User: An arginine sits beside two threonines in a short loop of the target, a bacterial GntR family transcriptional regulator. How does this 92-residue minibinder meet it?

Target: MSWEIKGDRPVYAQLVEIIGQKIIKNEFPPDSKLPSVRDLAAMAEVNPNTMQKALVELETEGLISSVRTTGKYVTNDVDLIENYKRKLAVKELGAFVRKMKDLGFQVEEIKQLVDKEINDGNSFRN

Starting binder: NNMGPKAKKYFIKLYEKGKADDKEFEKFLDDIAEDEGFTEKQKEYLKEFAFELAEELGMSLNEFAILLYERFDDIMDDFYSYAYKEEKKEEQ

This is the structural model for those sequences.
């Protein structure tokens, strides 16, 4: 469980991604209570205000909600979590494809490289 | 709970007394703000937030101080949401 914050992007945006991934991976399960803002900030070694900004973005996405005097909770809408997961996957694929085209790879070459990488990974299964 | 040492010490005095007027309650909030390293603006927001929430819940200040001690992390999460909203209003 690593909170890797890099200096090349806004801290709050990285926190949104990290917490979102934890929700996707069921490290913060649906309908579960999140650690407090202060506890999350301590885990990530960030200011509580920066963490609050990240949590507002996650709440806007619908991944978490607040219950007055009780805490913050992960959504119980598992379809919403799955849609968020797909959205992240598409974003990663877009960035990958753009980078490959910048390196001069043609579309068919990219497809072949992806297919080979997937098959080689399966061949080296534990 | 994550309540700091100054606030905890003052809370014990309030609890043993069994009553809190406005000034005593504000002192409790000042100690919370000092423990947290809050700016003067954050301290102002904390006071506004705390008095409003106590009234919303229909609690005396003494009752709310006990709740704040018992549910510190959850109520402070509400405060961070309140302060964020207030900061956004001032930026616009």
């Amino acid at each position: 469980m690593s909170w890797e914050i890099k200096g090349d992007r806004p801290v709050y945006a990285q926190l949104v991604e990290i917490i979102g991934q934890k929700i996707i991976k069921n490290e913060f399960p649906p309908d579960s209570k999140l650690p407090s803002v202060r506890d999350l900030a301590a885990m990530a070694e960030v200011n509580p205000n920066t963490m609050q900004k990240a949590l507002v973005e996650l709440e806007t996405e619908g991944l978490i909600s607040s219950v007055r005097t009780t805490g913050k909770y992960v959504t119980n809408d598992v379809d919403l979590i799955e849609n968020y997961k797909r959205k992240l996957a598409v974003k990663e694929l877009g960035a990958f494809v753009r980078k490959m085209k910048d390196l001069g790879f043609q579309v068919e070459e990219i497809k072949q490289l992806v297919d080979k990488e997937i098959n080689d990974g399966n061949s080296f299964r534990n | 709970n994550n309540m700091g040492p100054k606030a905890k010490k003052y809370f014990i005095k309030l609890y043993e007394k069994g009553k809190a007027d406005d000034k005593e309650f504000e002192k409790f909030l000042d100690d919370i703000a000092e423990d947290e390293g809050f700016t003067e603006k954050q301290k102002e927001y904390l006071k506004e937030f705390a008095f409003e929430l106590a009234e919303e819940l229909g609690m005396s200040l003494n009752e709310f101080a006990i709740l704040l001690y018992e549910r510190f992390d959850d109520i402070m999460d509400d405060f961070y949401s309140y302060a964020y909203k207030e900061e956004k209003k001032e930026e616009q």

Model: Every structure and binding outcome here is a computed prediction, with nothing measured. The loop holds the target's Arg68, Thr69 and Thr70, and the binder's third and fourth helices both reach it. The fourth also crosses the target's Val37, Pro48 and Gln52, while the second approaches its Arg38. Each step makes substitutions in the incumbent, the best binder so far.

User: Is binding preserved, improved or reduced following Asp74His and Ser81Gln?

Model: Reduced, in the prediction. In the fourth helix, His74 trades a salt bridge to the target's Lys33 for a hydrogen bond. Gln81 keeps a hydrogen bond to the target's Lys72 but leaves Gln52 for Glu59 and Ser66. The lost charge pair may matter, though neither substitution is isolated.

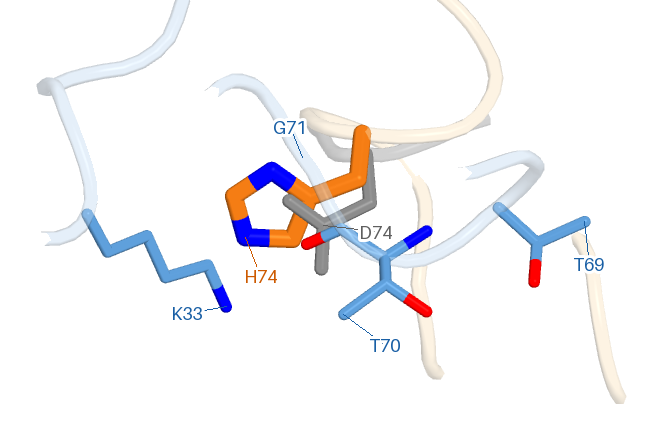
Asp74His near the target's Lys33, Thr69 and Thr70, with the old side chain gray, the new one orange and target residues blue. Here and below, any dashes link polar atoms that lie close in one sampled model; a bond that most other predictions lack is treated as absent in the text.

User: Comment on whether Ser81Thr favours or disfavours binding.

Model: It is predicted to disfavour binding. Threonine makes the same hydrogen bonds as serine to the target's Gln52 and Lys72, so contacts do not explain this. Its branched side chain may suit the helix less well.

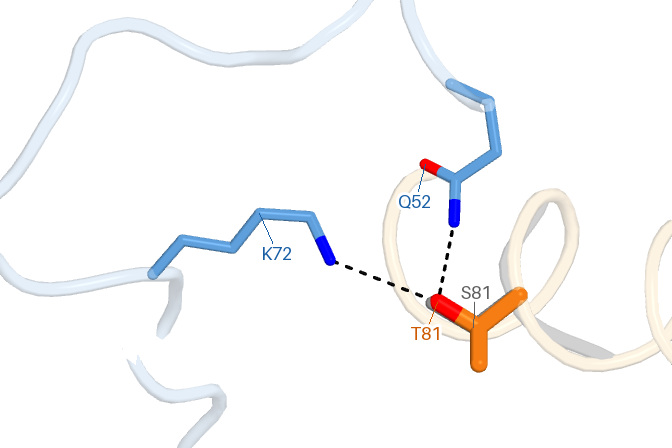
Ser81Thr with the target's Gln52 and Lys72.

User: Is Met76Leu predicted to improve on the incumbent?

Model: Yes, a predicted improvement, and it is carried forward. Methionine has no stable target contact, whereas leucine rests against the target's Arg38 from the fourth helix. Arginine's stem is hydrocarbon, which plausibly suits a compact nonpolar neighbour.

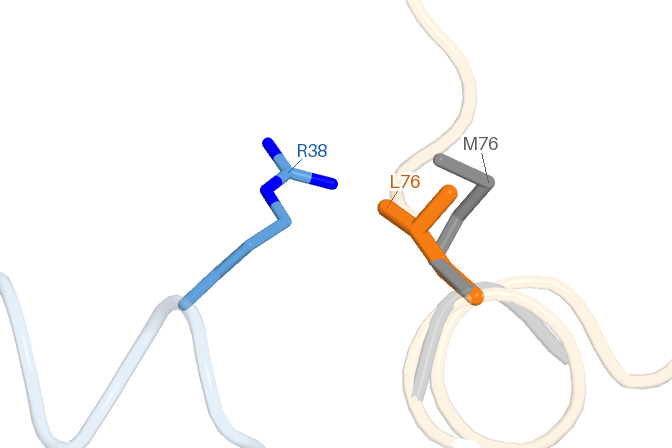
Met76Leu beside the target's Arg38.

User: Is it correct to say that Phe49Ile outperforms the incumbent?

Model: Correct; it is computed to do better and is kept. This third-helix phenylalanine makes no lasting target contact, and isoleucine only grazes the target's Arg68. However, the binder's Glu52 gains a salt bridge to that arginine, and its Leu53 settles against the target's Thr69. The smaller side chain may let the helix sit better.

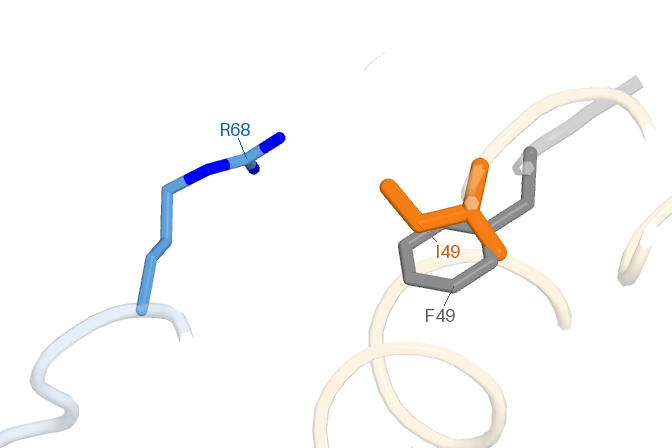
Phe49Ile near the target's Arg68.

User: Does Leu53Trp preserve, improve or reduce binding?

Model: It reduces predicted binding. Leucine lies against the target's Thr69, while tryptophan lies against Arg68 instead, and the binder's Glu52 loses its salt bridge there. The large ring probably disturbs the third helix's fit around the loop.

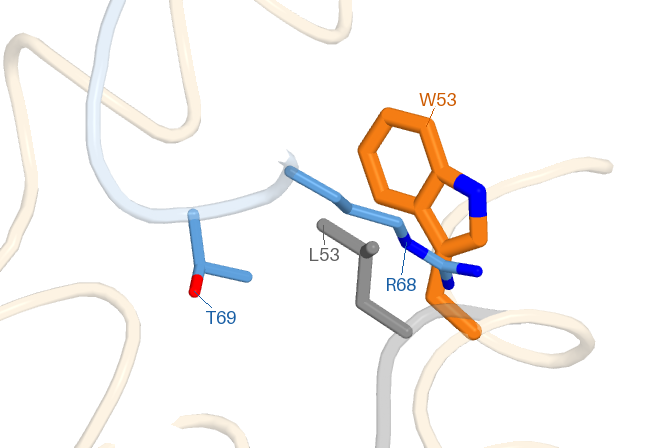
Leu53Trp with the target's Arg68 and Thr69.

User: Do Glu36Trp and Asp77Asn together favour or disfavour binding?

Model: They strongly disfavour it in the prediction, leaving no reliable pose. In the incumbent, second-helix Glu36 pairs with the target's Arg38, and fourth-helix Asp77 touches the target's Ser36 and hydrogen-bonds to the Val37 backbone. Both acidic charges go at once, so the cause cannot be assigned.

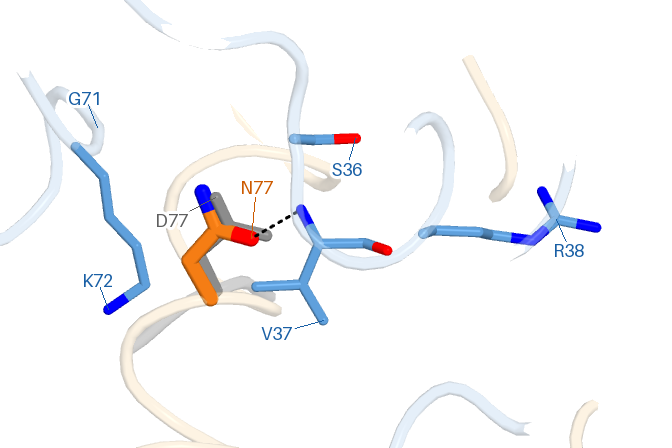
Asp77Asn near the target's Ser36, Val37 and Lys72.

User: Would Ile75Gly be an improvement?

Model: No, it is a large predicted setback. Isoleucine presses on the target's Thr69, and glycine has no side chain to do so. The binder's Asp73 also loses a salt bridge to the target's Arg38. Glycine may additionally loosen the fourth helix.

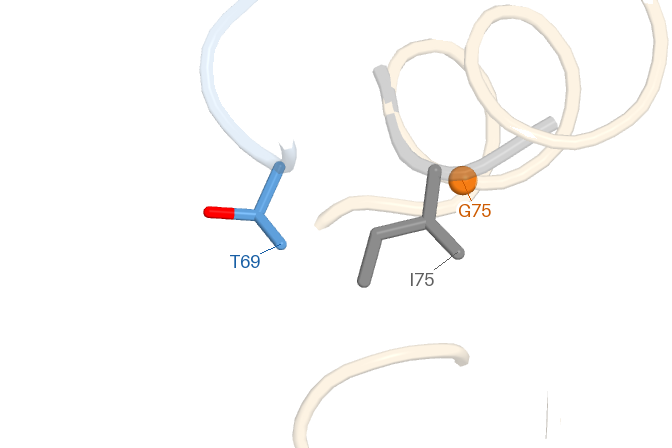
Ile75Gly beside the target's Thr69.

User: Does the variant with Glu52Lys and Asp78Asn outperform the incumbent?

Model: No, it is predicted to underperform badly, with no dependable placement. The binder's Glu52 pairs with the target's Arg68, while its Asp78 touches that arginine and hydrogen-bonds to the target's Thr69 backbone. Removing two acids and adding a lysine plausibly makes this region unwelcoming to arginine, though their separate effects are unknown.

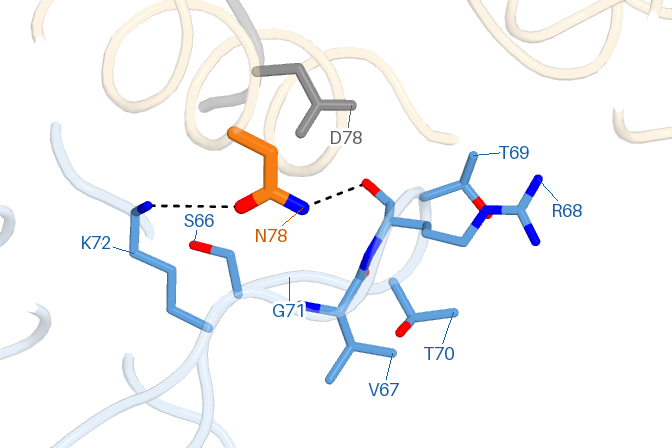
Asp78Asn near the target's Arg68, Thr69 and Thr70.

User: Is binding preserved, improved or reduced with Arg71Gly?

Model: The modelled binding is reduced. From the fourth helix, arginine hydrogen-bonds to the target's Thr69 backbone and to Thr70. Glycine holds neither, suggesting that a long hydrogen-bond donor helps secure the loop.

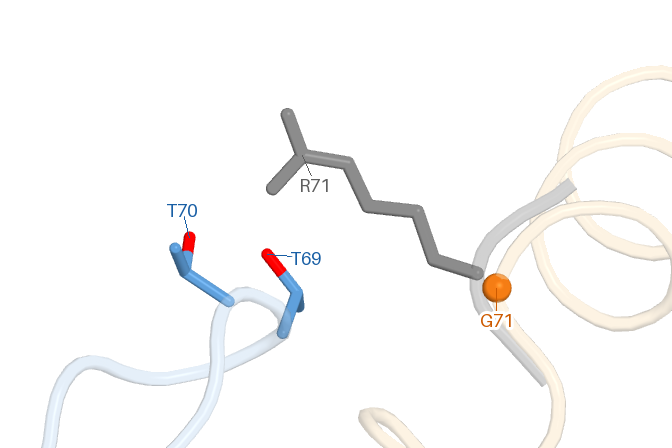
Arg71Gly with the target's Thr69 and Thr70.

User: Comment on whether Ile49Tyr with Asp74Gln favours binding.

Model: The pair heavily disfavours predicted binding, and no trustworthy pose emerges. Tyrosine returns an aromatic ring to position 49, near the target's Arg68. Glutamine removes the charge with which Asp74 pairs with the target's Lys33. Either could contribute.

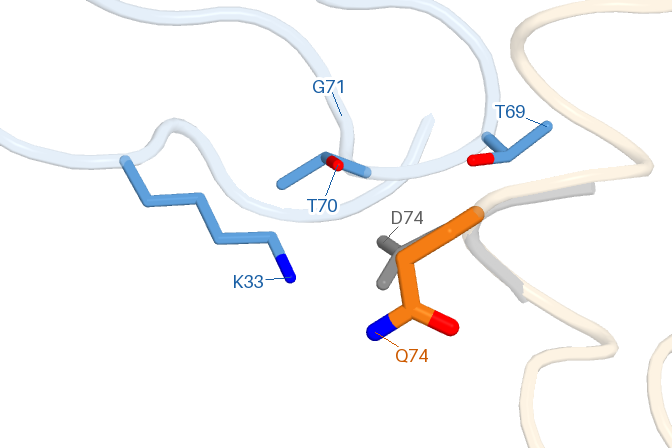
Asp74Gln near the target's Lys33, Thr70 and Gly71.

User: Is Ile49Arg with Asp74Glu expected to be an improvement?

Model: No, a major predicted decline, again without a credible pose. Arg49 would bring positive charge near the target's Arg68. Glu74 stays acidic, but its extra length may not fit where aspartate nestles against the target's Thr70 and Gly71. These explanations cannot be separated.

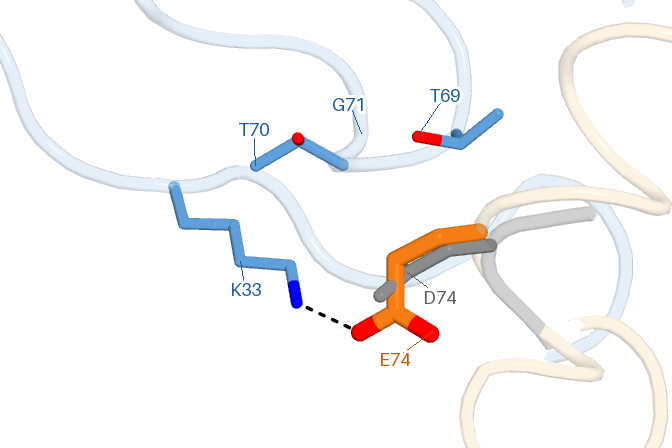
Asp74Glu near the target's Lys33, Thr70 and Gly71.

User: Is it correct that Ala20Val with Ser81Arg outperforms the incumbent?

Model: Correct, by prediction, and both are carried forward. Loop position 20 has no stable target contact before or after. Arg81 gives up serine's hydrogen bonds to the target's Gln52 and Lys72, forming a salt bridge with Glu59 and a hydrogen bond with Ser66. The binder's Asp77 now pairs with the target's Lys72. The new charge pairs are a plausible explanation, but Arg81 is not tested alone.

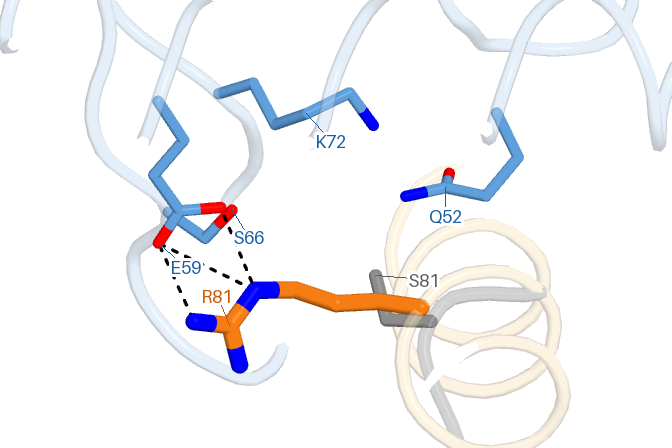
Ser81Arg with the target's Gln52, Glu59, Ser66 and Lys72.

User: Do Asn1Gln and Tyr80Leu preserve, improve or reduce binding?

Model: They greatly reduce predicted binding. Position 1 has no settled target contact either way. Fourth-helix Tyr80 spans the target's Val37, Pro48 and Gln52, whereas leucine misses Pro48. The binder's Leu53 also loses contact with the target's Thr69. Losing the ring seems the likelier cause, though it is not isolated.

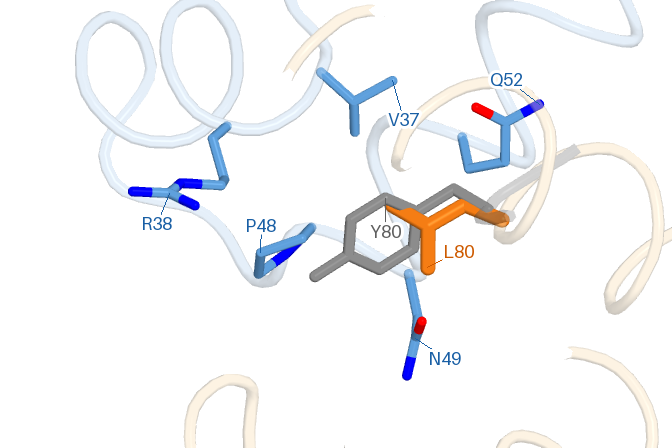
Asn1Gln's partner substitution, Tyr80Leu, with the target's Val37, Pro48 and Gln52.

User: Does Arg71Val favour or disfavour binding?

Model: It is computed to disfavour binding sharply, leaving the pose uncertain. Like glycine, valine has no side-chain donor to replace arginine's hydrogen bond to the target's Thr69 backbone. Its branching may add a poor fit, which could explain the larger loss.

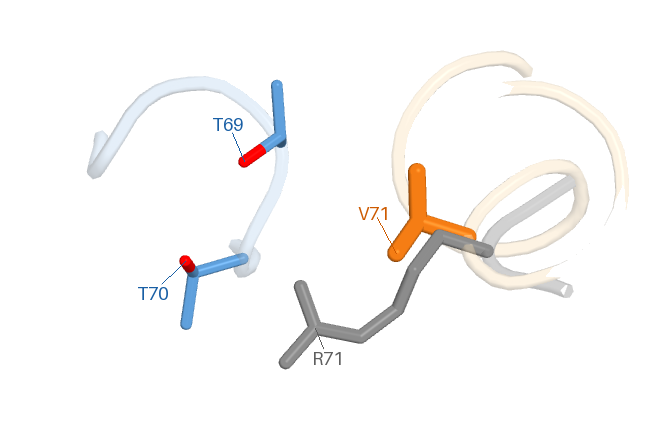
Arg71Val laid onto the earlier design's pose, with the target's Thr69 and Thr70.

User: Would Glu36Ile improve on the incumbent?

Model: No, it is predicted to be roughly equal, and the incumbent stays. The salt bridge to the target's Arg38 gives way to a glancing contact, while the binder's Tyr80 now leans on that arginine. The bridge appears dispensable, perhaps because packing compensates.

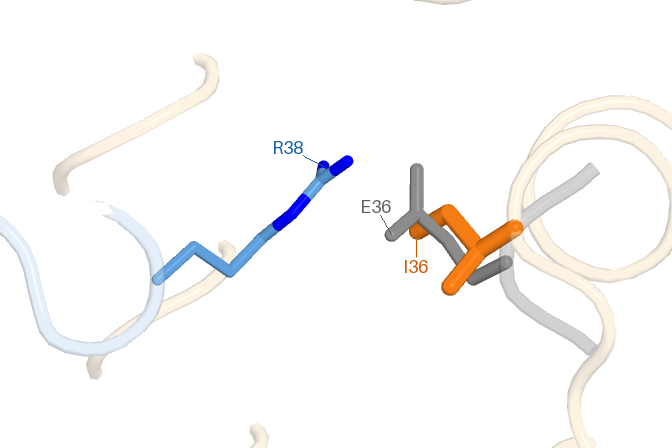
Glu36Ile beside the target's Arg38.

User: Is it correct to say that Tyr80Asn outperforms the incumbent?

Model: Incorrect; it falls far behind in the prediction. Asparagine loses the target's Val37 and Pro48 and only brushes Gln52. The binder's Leu76 also comes away from the target's Arg38. This single substitution suggests that the largely nonpolar patch needs a broad side chain covering it.

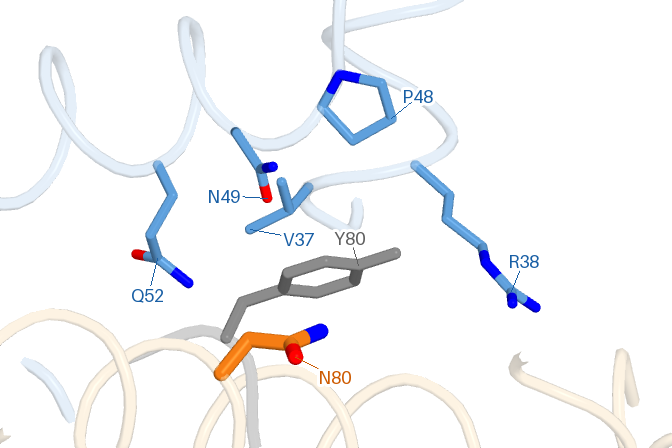
Tyr80Asn with the target's Val37, Pro48 and Gln52.

User: Is binding preserved, improved or reduced following Asp78Glu and Tyr80Leu?

Model: Severely reduced, as modelled, with no convincing pose. Glutamate lengthens the side chain that bonds to the target's Thr69 backbone, and leucine removes the ring over the target's Pro48. Leu80 also features in an earlier large loss, so this says little about Glu78 itself.

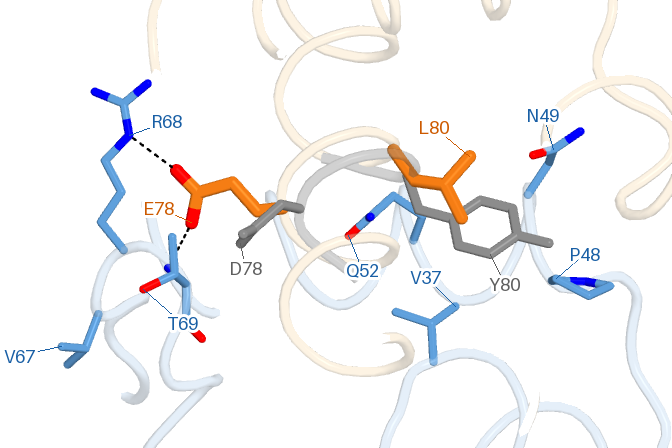
Asp78Glu and Tyr80Leu with the target's Val37, Pro48, Gln52, Arg68 and Thr69.

User: Comment on whether Gln42Leu with Ile49Met favours or disfavours binding.

Model: The prediction strongly disfavours it. These third-helix positions lose their faint contacts with the target's Asn49 and Arg68, respectively. The binder's Glu52 also loses its salt bridge to that arginine. An indirect change in fit may matter more than the faint contacts, and neither substitution is isolated.

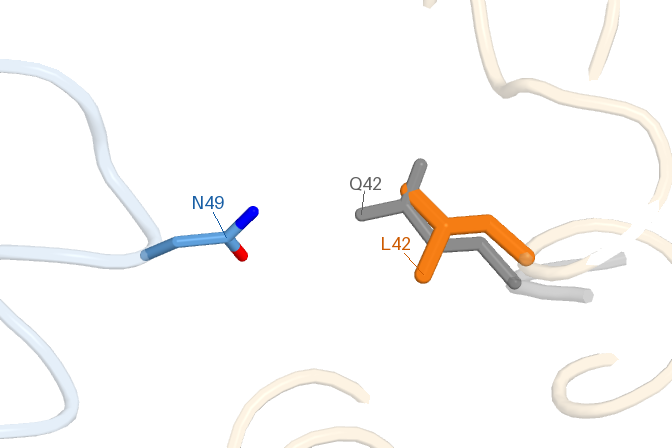
Gln42Leu near the target's Asn49.

User: Is Glu36Asp predicted to be an improvement?

Model: No, it is predicted to be much worse. Aspartate keeps the salt bridge to the target's Arg38 and adds contacts with Pro48 and the Asn49 backbone. But the binder's Glu52 and Leu53 lose the target's Arg68, and its Tyr80 loses the target's Val37. Since isoleucine is tolerated here, the likely problem is that a shorter acid draws the binder out of position to keep its bridge.

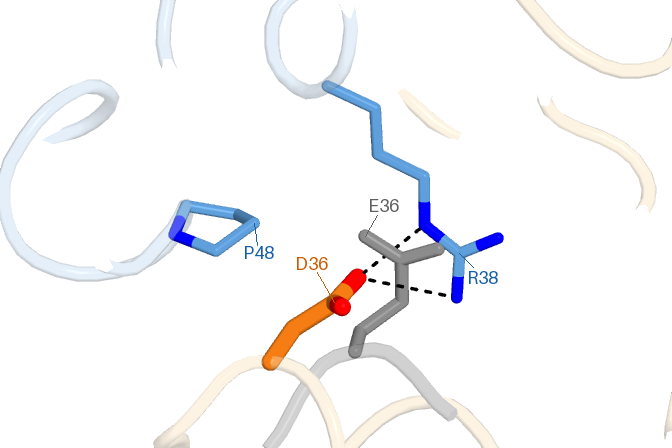
Glu36Asp with the target's Arg38 and Pro48, the old binder laid onto the new pose.

User: Which design comes out best, and what does this target want?

Model: The best carries Ala20Val, Phe49Ile, Met76Leu and Ser81Arg. It is predicted to bind far better than the start, with a confidently modelled interface.

Final binder: NNMGPKAKKYFIKLYEKGKVDDKEFEKFLDDIAEDEGFTEKQKEYLKEIAFELAEELGMSLNEFAILLYERFDDILDDFYRYAYKEEKKEEQ

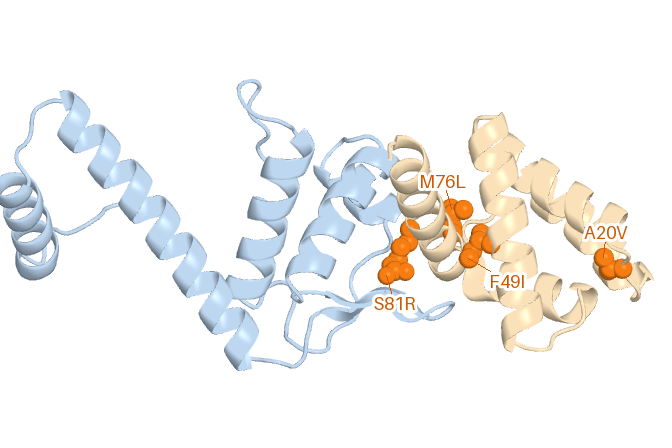
The final complex, with the target pale blue, the binder pale orange and side chains that differ from the start as orange spheres.

The predictions favour a fourth helix that carries most of the interface. They favour the broad ring of Tyr80 over the target's Val37 and Pro48, nonpolar Leu76 against its Arg38, and Ile75 with hydrogen-bonding Arg71 at its Thr69. In the third helix, they prefer the moderate bulk of Ile49 and Leu53 to aromatic rings.

The favoured design also matches charges: binder Glu52 and Glu56 with target Arg68, binder Asp74 with target Lys33, binder Asp77 with target Lys72, and binder Arg81 with target Glu59. Its Asp78 holds the target's Thr69 backbone. Support for these individual residues is less direct, coming from contacts and paired substitutions.

The predictions argue against shrinking binder positions 71, 75 or 80, removing acids around the target's loop, or placing threonine at 81. Position 36 tolerates isoleucine but not aspartate, so keeping a charge is no guarantee of keeping the fit.